User: The target is an acetyltransferase from Streptomycetaceae.

Target sequence: MITTRFARPEDAAEIVRLRRLMFAAMSGADSSGDWEHAARETARRQLSAAEPRLGAFVVDGDAPGPAHLAACAVGCVEERLPAPGHPTGLFGFVFNVCTDPRYRGRGMARATTEALLDWFAARGVTRVDLHATEDAEPLYRGLGFAEHSLALSLDVSRRAGVSPPDVPRQGAASPVRASARPAGPAD

Starting minibinder: MNFEGMSEKQKANEIFAALVQPFIYGFDEDTPDEEIVEDMKELFKDNPEEVKKLIKLILSIDFEKHWEVLADFFPEEEIEKQKEVLKRVAEEL

Backbone model:
């Protein structure tokens, strides 16, 4: 039986550890770096909100040793203008599905992902998006994801960024793949 | 199923997606493997020789990474059932 729970701010370090493992698996090289401190602070802050926009579902690890997470699935809620078929204006994005290698073959990535999707639905989210690797595409298509439109991206980090007066500049979200390159599936 | 305009890998991914969906959701809580086999045979009946070839490709080392991704989501027993379903579909088409 896989028991998932919503993440607490104290889980930030372990969520980032799993995220690092995911990046390392995708690149084939160690992904440790300064980004980890910033990621922990961001996760802790967002998970501390009374109504978090960051959704994170985790499985506690049962292996001997220090307390740790076995798996996580992370996504976020975005508020847009309501539209036909989307009366709440709430949309979801999944970007972090990770399993610690010690826990592969147990269905943990499925359990955390399903909990996250249920959480989106309970919040009134009507569409959830993600970016999948080619190797993960059949899995997400089996979950019901479908190609919707051509995805296009532009790096704007070098543009002159003058914000309108009285409007804080919105922080850019990193386009992180929701690849299922987490460690190990459930049994 | 209409394969027009698809690469070989895209066709294989369609077969994979059709395989995976019932293992995630099922058609009901106790859907037997036989129902999954019959539904896939119906879905792919118009291209039997090509689907047989694609299933051989899916079960080969060329798709090892796809199976590794699925191993994160499914218990090992379900992965073995998925592979058996594919073999039966190829055999019975």
């Amino acid at each position: 039986m896989i028991t998932t729970r919503f993440a607490r701010p104290e889980d930030a370090a372990e969520i980032v550890r799993l995220r690092r493992l995911m990046f390392a698996a995708m690149s084939g090289a160690d992904s440790s770096g300064d980004w980890e401190h910033a990621a922990r602070e961001t996760a802790r802050r967002q998970l501390s909100a009374a109504e978090p926009r960051l959704g994170a579902f985790v499985v506690d690890g049962d292996a001997p040793g220090p307390a740790h997470l076995a798996a996580c699935a992370v996504g976020c809620v975005e508020e847009r203008l309501p539209a036909p078929g989307h009366p709440t204006g709430l949309f979801g994005f999944v970007f972090n599905v990770c399993t610690d290698p010690r826990y592969r073959g147990r269905g943990m990535a499925r359990a955390t992902t399903e909990a996250l999707l249920d959480w989106f639905a309970a919040r009134g989210v009507t569409r959830v998006d993600l970016h999948a690797t080619e190797d993960a595409e059949p899995l997400y298509r089996g979950l019901g994801f479908a190609e919707h439109s051509l995805a296009l991206s532009l790096d704007v980090s070098r543009r002159a960024g003058v914000s309108p007066p009285d409007v804080p500049r919105q922080g850019a979200a990193s386009p992180v793949r929701a690849s299922a390159r987490p460690a190990g599936p459930a049994d | 199923m209409n394969f027009e305009g698809m690469s070989e890998k895209q066709k294989a991914n369609e077969i994979f997606a059709a395989l995976v969906q019932p293992f995630i959701y099922g058609f009901d809580e106790d859907t037997p493997d036989e129902e999954i086999v019959e539904d896939m045979k119906e879905l792919f009946k118009d291209n039997p020789e090509e689907v047989k070839k694609l299933i051989k490709l899916i079960l080969s080392i060329d798709f090892e990474k796809h199976w590794e991704v699925l191993a994160d989501f499914f218990p090992e027993e379900e992965i073995e059932k998925q592979k058996e379903v594919l073999k039966r579909v190829a055999e019975e088409l």

Advisor: All the structures and binding outcomes discussed here come from computation, and none from measurement.

User: What does K9R do in the binder's first helix?

Advisor: It is predicted to be tolerated, with no real change in binding. Lys9 rests against the target's Glu134 and forms a salt bridge with it. Arg9 still lies against Glu134 but pairs with the target's Glu137 instead. Either positive side chain finds an acidic partner, which probably makes this an even trade. The starting design remains the baseline.

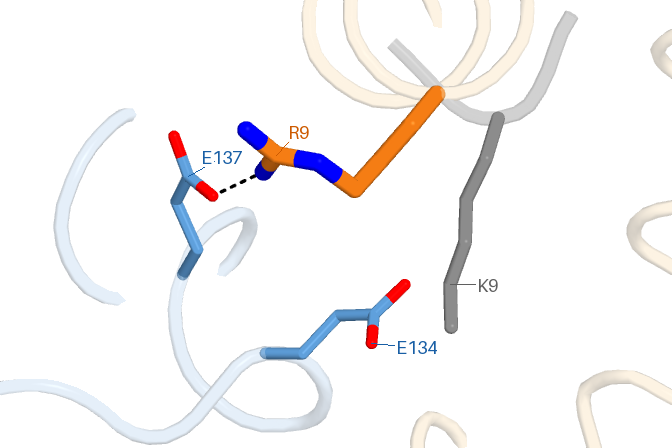
K9R beside the target's Glu134 and Glu137, with the old side chain in gray, the new one in orange and target residues in blue. In every panel, a dashed line is a polar contact in that particular model; the text goes by what most predictions agree on, which may be fewer bonds.

User: How about F73M, in the fourth helix?

Advisor: This swap is predicted to impair binding. The binder's Phe73 nestles among the target's Val97, Ala109, Arg110 and Leu139. With Met73, the binder has no reliable placement, so its new contacts cannot be read. Methionine is also hydrophobic, but it is slimmer and more flexible, and may fill this space less well than a flat, rigid ring. Phe73 stays.

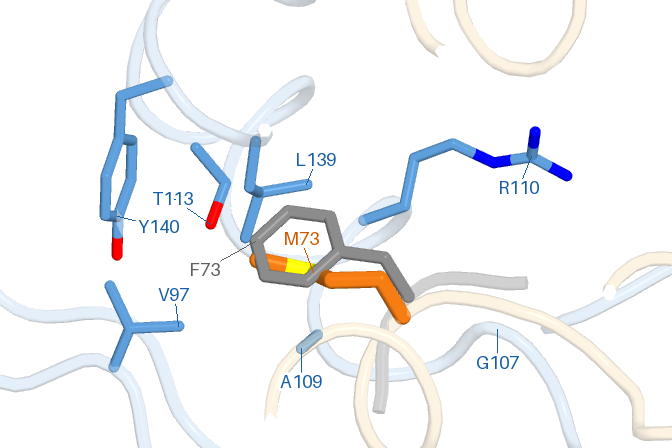
F73M among target residues including Val97, Ala109, Arg110 and Leu139.

User: And P75L, in the loop after that helix?

Advisor: P75L is predicted to be severely damaging. The binder's Pro75 only grazes Gly105 and Gly107 in a target loop, and the leucine variant yields no trustworthy arrangement of the complex. There may be too little room between the loops for a bulky, branched side chain, or leucine may alter the binder's turn. Both are inferences, and the swap is dropped.

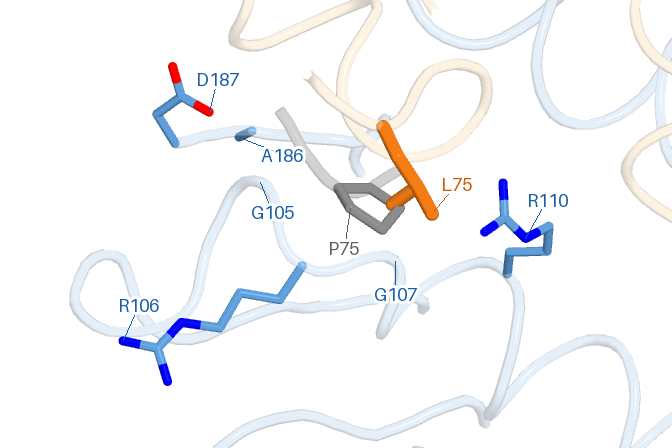
P75L near the target's Gly105, Arg106, Gly107 and Arg110.

User: What happens with F16L, back in the first helix?

Advisor: The model predicts improved binding. Leu16 sits against the target's Pro138, just as Phe16 does, so the differences show up elsewhere. The binder's Lys9 moves its salt bridge from the target's Glu134 to Asp135, and the binder's Asn13 gains a hydrogen bond to the Glu134 backbone. Binder residue His66 trades packing on Asp135 for a hydrogen bond to its backbone, while binder residue Leu70 loses touch with the target's Leu139.

A smaller hydrophobic side chain may let the binder settle more comfortably around the target's Pro138. This variant becomes the baseline.

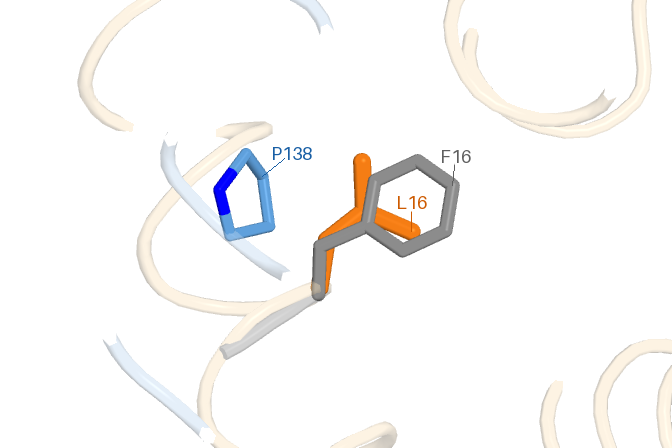
F16L against the target's Pro138.

User: What about the same substitution at the end of the fourth helix, F74L?

Advisor: Here it is predicted to be harmless but brings no gain. Phe74 skims the target's Gly105 to Gly107, Arg110 and Leu139, whereas Leu74 leans properly on Arg110. The binder's Leu70 regains the target's Leu139, and its Asp72 and Phe73 make backbone hydrogen bonds to the target's Thr99 and Arg110, respectively. However, the binder's Asn13 and Ile24 lose their hydrogen bonds to the target's Glu134 and Arg110. These changes seem to cancel, and the baseline keeps Phe74.

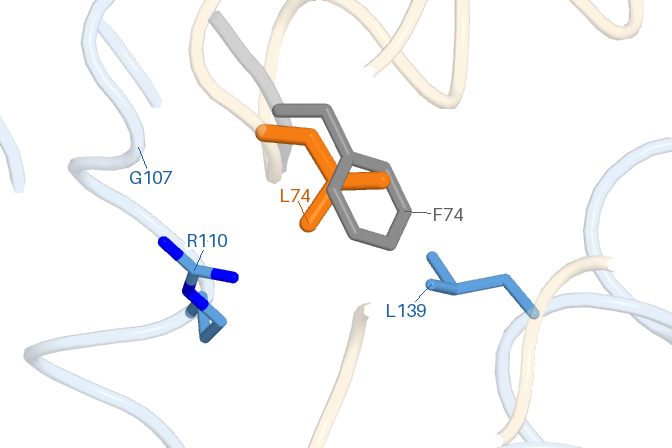
F74L near the target's Gly107, Arg110 and Leu139.

User: How does H66I fare, earlier in that helix?

Advisor: It is predicted to be advantageous. His66 hydrogen-bonds to the backbone of the target's Asp135 and touches Pro138. Ile66 gives up the bond and packs against both residues. The binder's Leu70, Asp72 and Phe73 also gain packing, on the target's Leu139, Arg104 and Leu143 respectively. Lost are the binder's Lys9 salt bridge, its Asn13 bond to the target's Glu134, and the contact of its Val20 with the target's Leu139.

Closer nonpolar packing along the fourth helix may outweigh the polar losses in this setting. Ile66 joins Leu16 in the baseline.

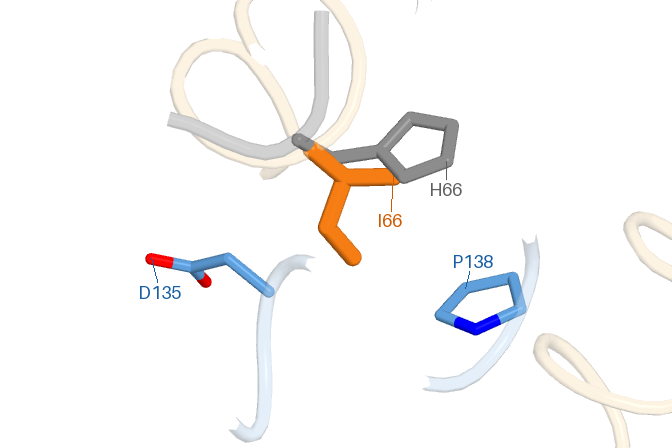
H66I beside the target's Asp135 and Pro138.

User: What does P75G do?

Advisor: Glycine here is predicted to be helpful. In the current baseline, the binder's Pro75 presses on the target's Arg106 and Gly107, while Gly75 only brushes that loop. The binder's Asp72 gains a backbone-to-backbone hydrogen bond with the target's Gly107, though it loses its salt bridge to Arg104. In the first helix, Val20 returns to the target's Leu139 and Ile24 makes a backbone hydrogen bond to the target's Arg110. The binder's Phe74 stops packing on those same target residues.

Together with the leucine result, this suggests that space is tight at position 75. Having no side chain, and a more flexible backbone, may let the main chains meet. Gly75 is carried forward.

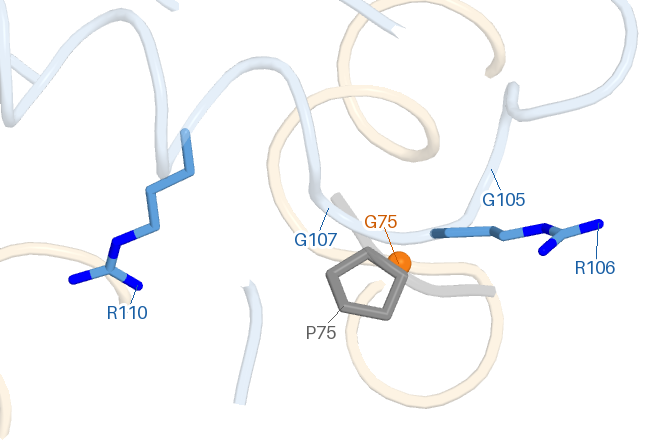
P75G next to the target's Gly105, Arg106, Gly107 and Arg110.

User: With Gly75 in place, what about going back with I66H?

Advisor: The reversal is predicted to be tolerated, leaving binding about level. Like Ile66, His66 now packs on the target's Asp135 and Pro138, and it adds a hydrogen bond to the Glu134 backbone. The binder's Ala17 reaches the target's Pro138, and its Ile24 replaces Val20 against the target's Gly142. Isoleucine's earlier edge thus seems to depend on the rest of the design, but Ile66 stays in the baseline.

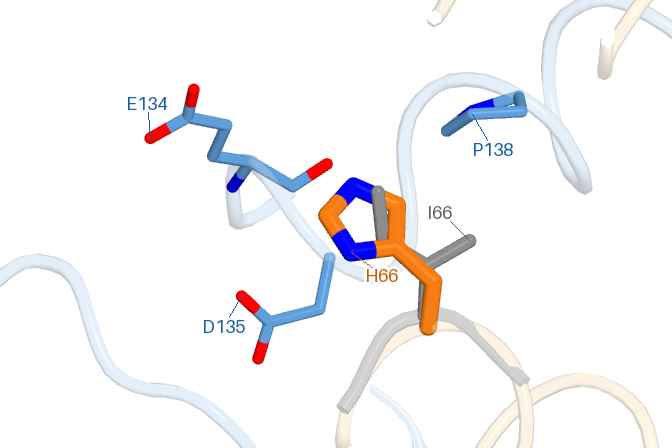
I66H beside the target's Glu134, Asp135 and Pro138.

User: What comes of I24Y, near the end of the first helix?

Advisor: Predicted binding hardly moves. Tyr24 preserves Ile24's backbone hydrogen bond to the target's Arg110 and its contact with Leu143. The longer side chain also lies against the target's Arg110 and Glu114 and hydrogen-bonds to Glu114. Meanwhile the binder's Phe23 loses its own backbone bond to Arg110, which may offset those additions. Ile24 is retained.

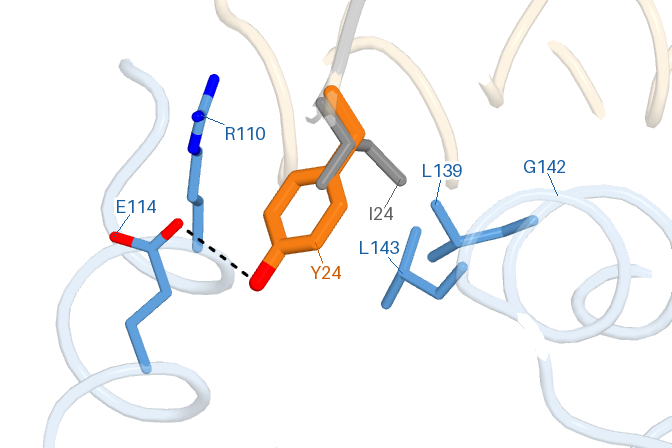
I24Y among target residues including Arg110, Glu114 and Leu143.

User: And F63Y, in the loop before the fourth helix?

Advisor: The added hydroxyl is predicted to be harmless. Neither Phe63 nor Tyr63 keeps up a contact with the target. The binder's Asn13 slips off the target's Pro138, at no apparent cost, and the baseline is unchanged.

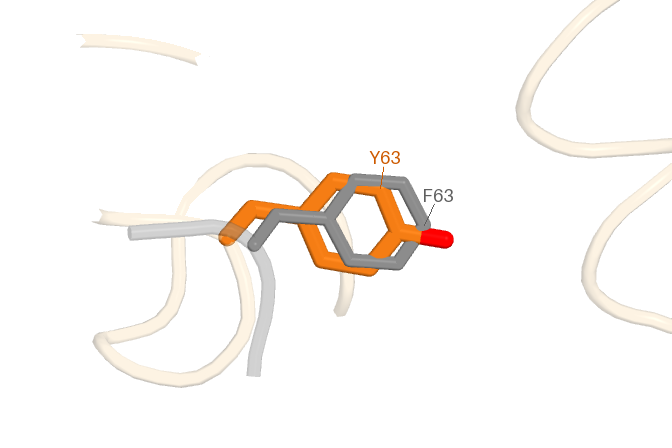
F63Y, with no target residue near enough to be drawn.

User: How does Q21Y do in the first helix?

Advisor: It comes out as tolerated in the predictions, with no benefit. Both Gln21 and Tyr21 lie over the target's Gly142. Glycine offers only backbone to rest on, and the ring finds no further partner, so the extra bulk seems to go unused. Gln21 stays.

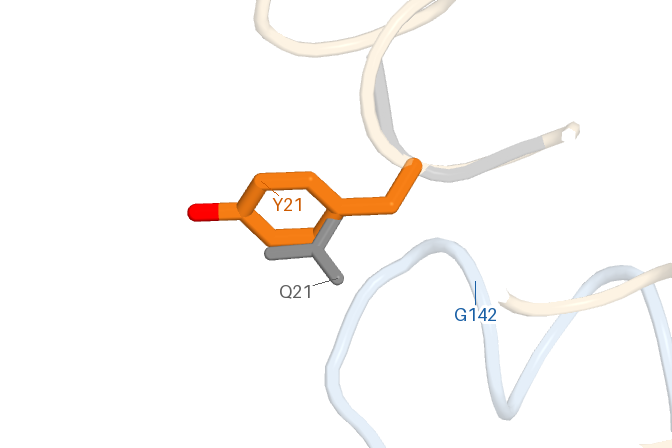
Q21Y over the target's Gly142.

User: What does K9R do on the present baseline?

Advisor: Again, the swap is predicted to be harmless and no better. Lys9 now makes only glancing contact with the target's Glu134, and Arg9 reaches its backbone with a hydrogen bond. Such a bond at the rim probably competes with water and adds little. Lys9 is kept.

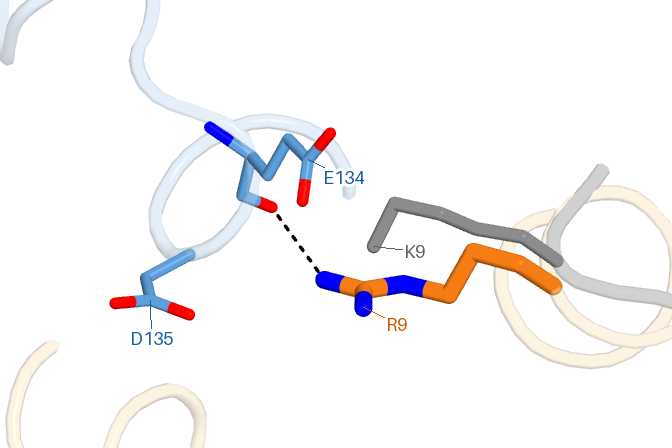
K9R near the target's Glu134 and Asp135.

User: What about F23W, toward the other end of that helix?

Advisor: Tryptophan is predicted to be tolerated, on a par with the baseline. The binder's Phe23 uses its backbone to hydrogen-bond with the target's Arg110, whereas Trp23 has only a faint contact there. That bond appears dispensable, at least with another large aromatic residue in place. The swap is not adopted.

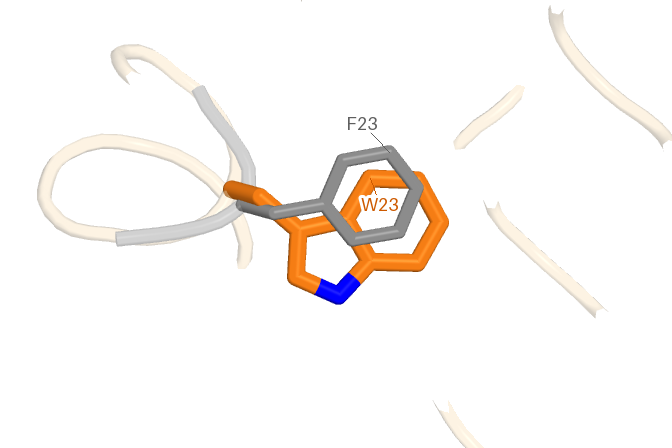
F23W, shown without target residues because none is close enough.

User: Does the charge reversal E76K, in the fifth helix, make a difference?

Advisor: It is predicted to be neutral for binding. Glu76 and Lys76 both touch the target's Gly105 and form a backbone-to-backbone hydrogen bond with it. A main-chain bond can be made with either side chain, which likely explains why charge matters so little. Glu76 remains.

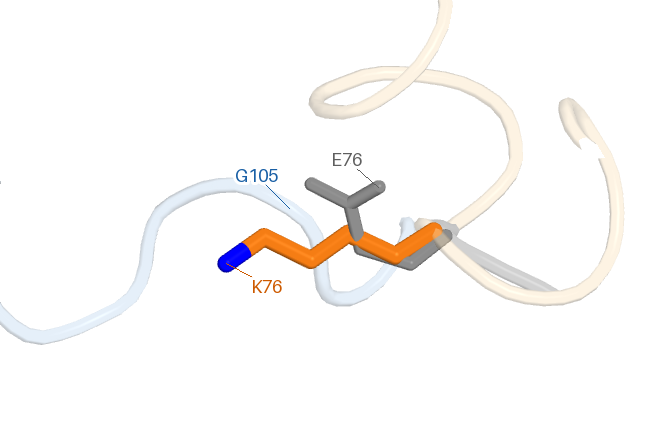
E76K beside the target's Gly105.

User: What is the effect of I66N?

Advisor: This variant is predicted to bind about as well as the baseline. Asn66 keeps Ile66's contact with the target's Asp135 and hydrogen-bonds to its backbone, but no longer covers Pro138. The binder's Ala17 picks up contact with that proline. As with histidine, a polar side chain seems able to get by here by bonding to the target's backbone. The baseline keeps Ile66.

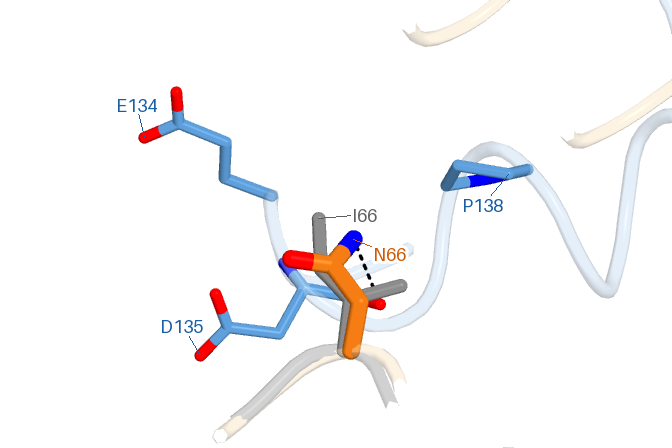
I66N near the target's Glu134, Asp135 and Pro138.

User: And A17K, in the middle of the first helix?

Advisor: The prediction is that lysine is tolerated, without an advantage. Ala17 and Lys17 both rest on the target's Arg141, and the flexible lysine can presumably hold its charge away from the arginine's. The binder's Gln21 gains a hydrogen bond to the backbone of the target's Gly142, and its Ile24 gains packing there, while its Asn13 leaves the target's Pro138. Ala17 stays.

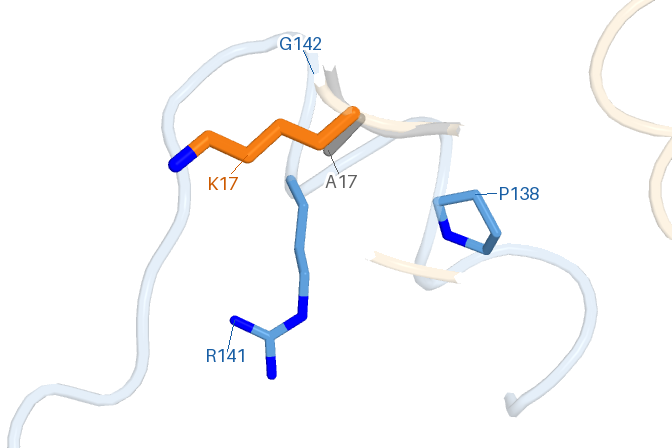
A17K near the target's Pro138, Arg141 and Gly142.

User: How about F23L?

Advisor: F23L is predicted to be harmful. Leu23 retains Phe23's backbone hydrogen bond to the target's Arg110, and the binder's Phe74 even gains packing on the target's Arg110 and Leu139, so the contacts do not account for the decline. Since tryptophan is tolerated, a large aromatic side chain may help support the binder's own structure. Phe23 is kept.

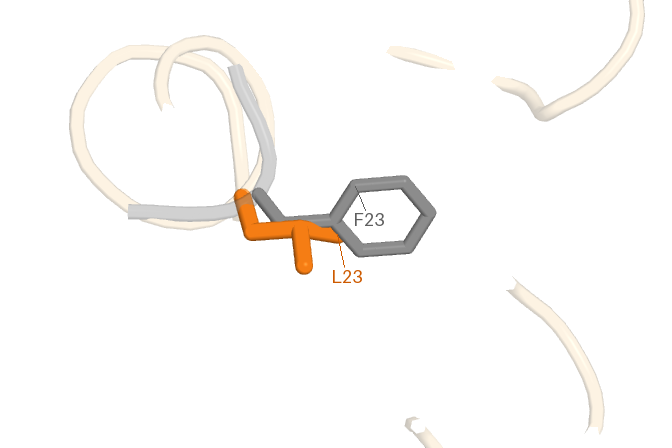
F23L, with no target residue within drawing range.

User: What does Q21E do?

Advisor: It is predicted to be harmless, with binding essentially unchanged. Glu21 lies over the target's Gly142 as Gln21 does, and its charge gains no salt bridge. Like the tyrosine result, this suggests an undemanding position. Gln21 remains in the baseline.

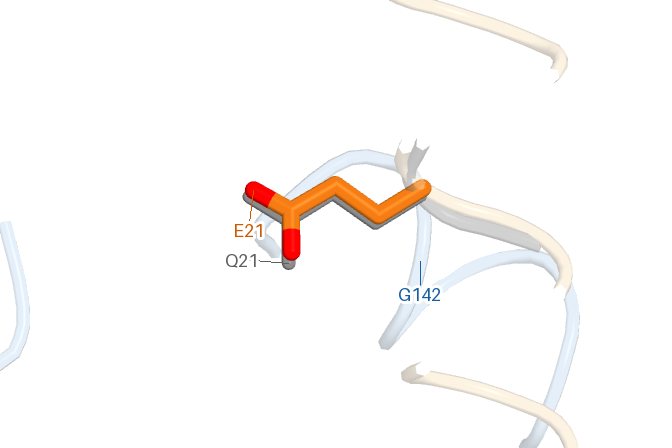
Q21E over the target's Gly142.

User: Which design is best overall, and what does this target want from a binder?

Advisor: The best design carries F16L, H66I and P75G. It is predicted to bind far better than the starting design, and its interface is modelled with confidence.

Its sequence: MNFEGMSEKQKANEILAALVQPFIYGFDEDTPDEEIVEDMKELFKDNPEEVKKLIKLILSIDFEKIWEVLADFFGEEEIEKQKEVLKRVAEEL

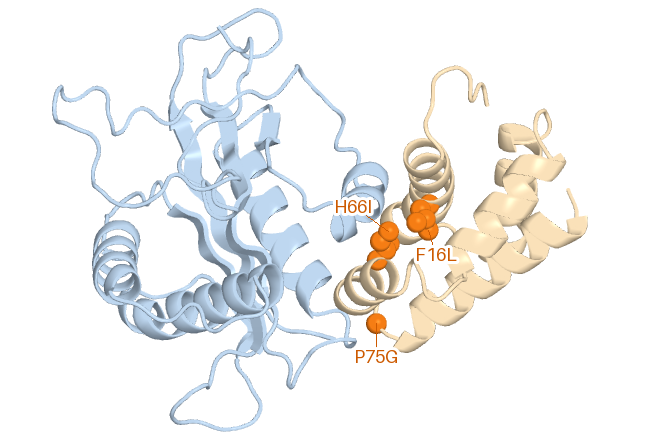
The final complex, with the target in pale blue, the binder in pale orange and the side chains changed from the start as orange spheres.

The predictions favor hydrophobic side chains from the binder's first and fourth helices covering the target's Pro138, Leu139, Gly142 and Leu143. On the binder, Leu16, Val20, Ile24, Tyr25, Ile66 and Leu70 supply that cover, with leucine preferred to phenylalanine at 16. Phe73 appears to be an anchor, set among the target's Ala109, Arg110, Thr113, Leu139 and Leu143. Isoleucine suits binder position 66, although histidine and asparagine do about as well once Gly75 is present.

They also favor a close backbone fit, with the binder's Asp72 and Glu76 bonding to the main chain in the target's Gly105 to Ala109 stretch, and glycine at binder position 75. Binder position 23 does best with a large aromatic residue, while 9, 17, 21, 63 and 76 accept the alternatives tried without gain.

The predictions argue against methionine at 73, leucine at 23 and, most strongly, a bulky residue such as leucine at 75. They also suggest that an extra hydrogen bond at the rim is not enough by itself to make a better design.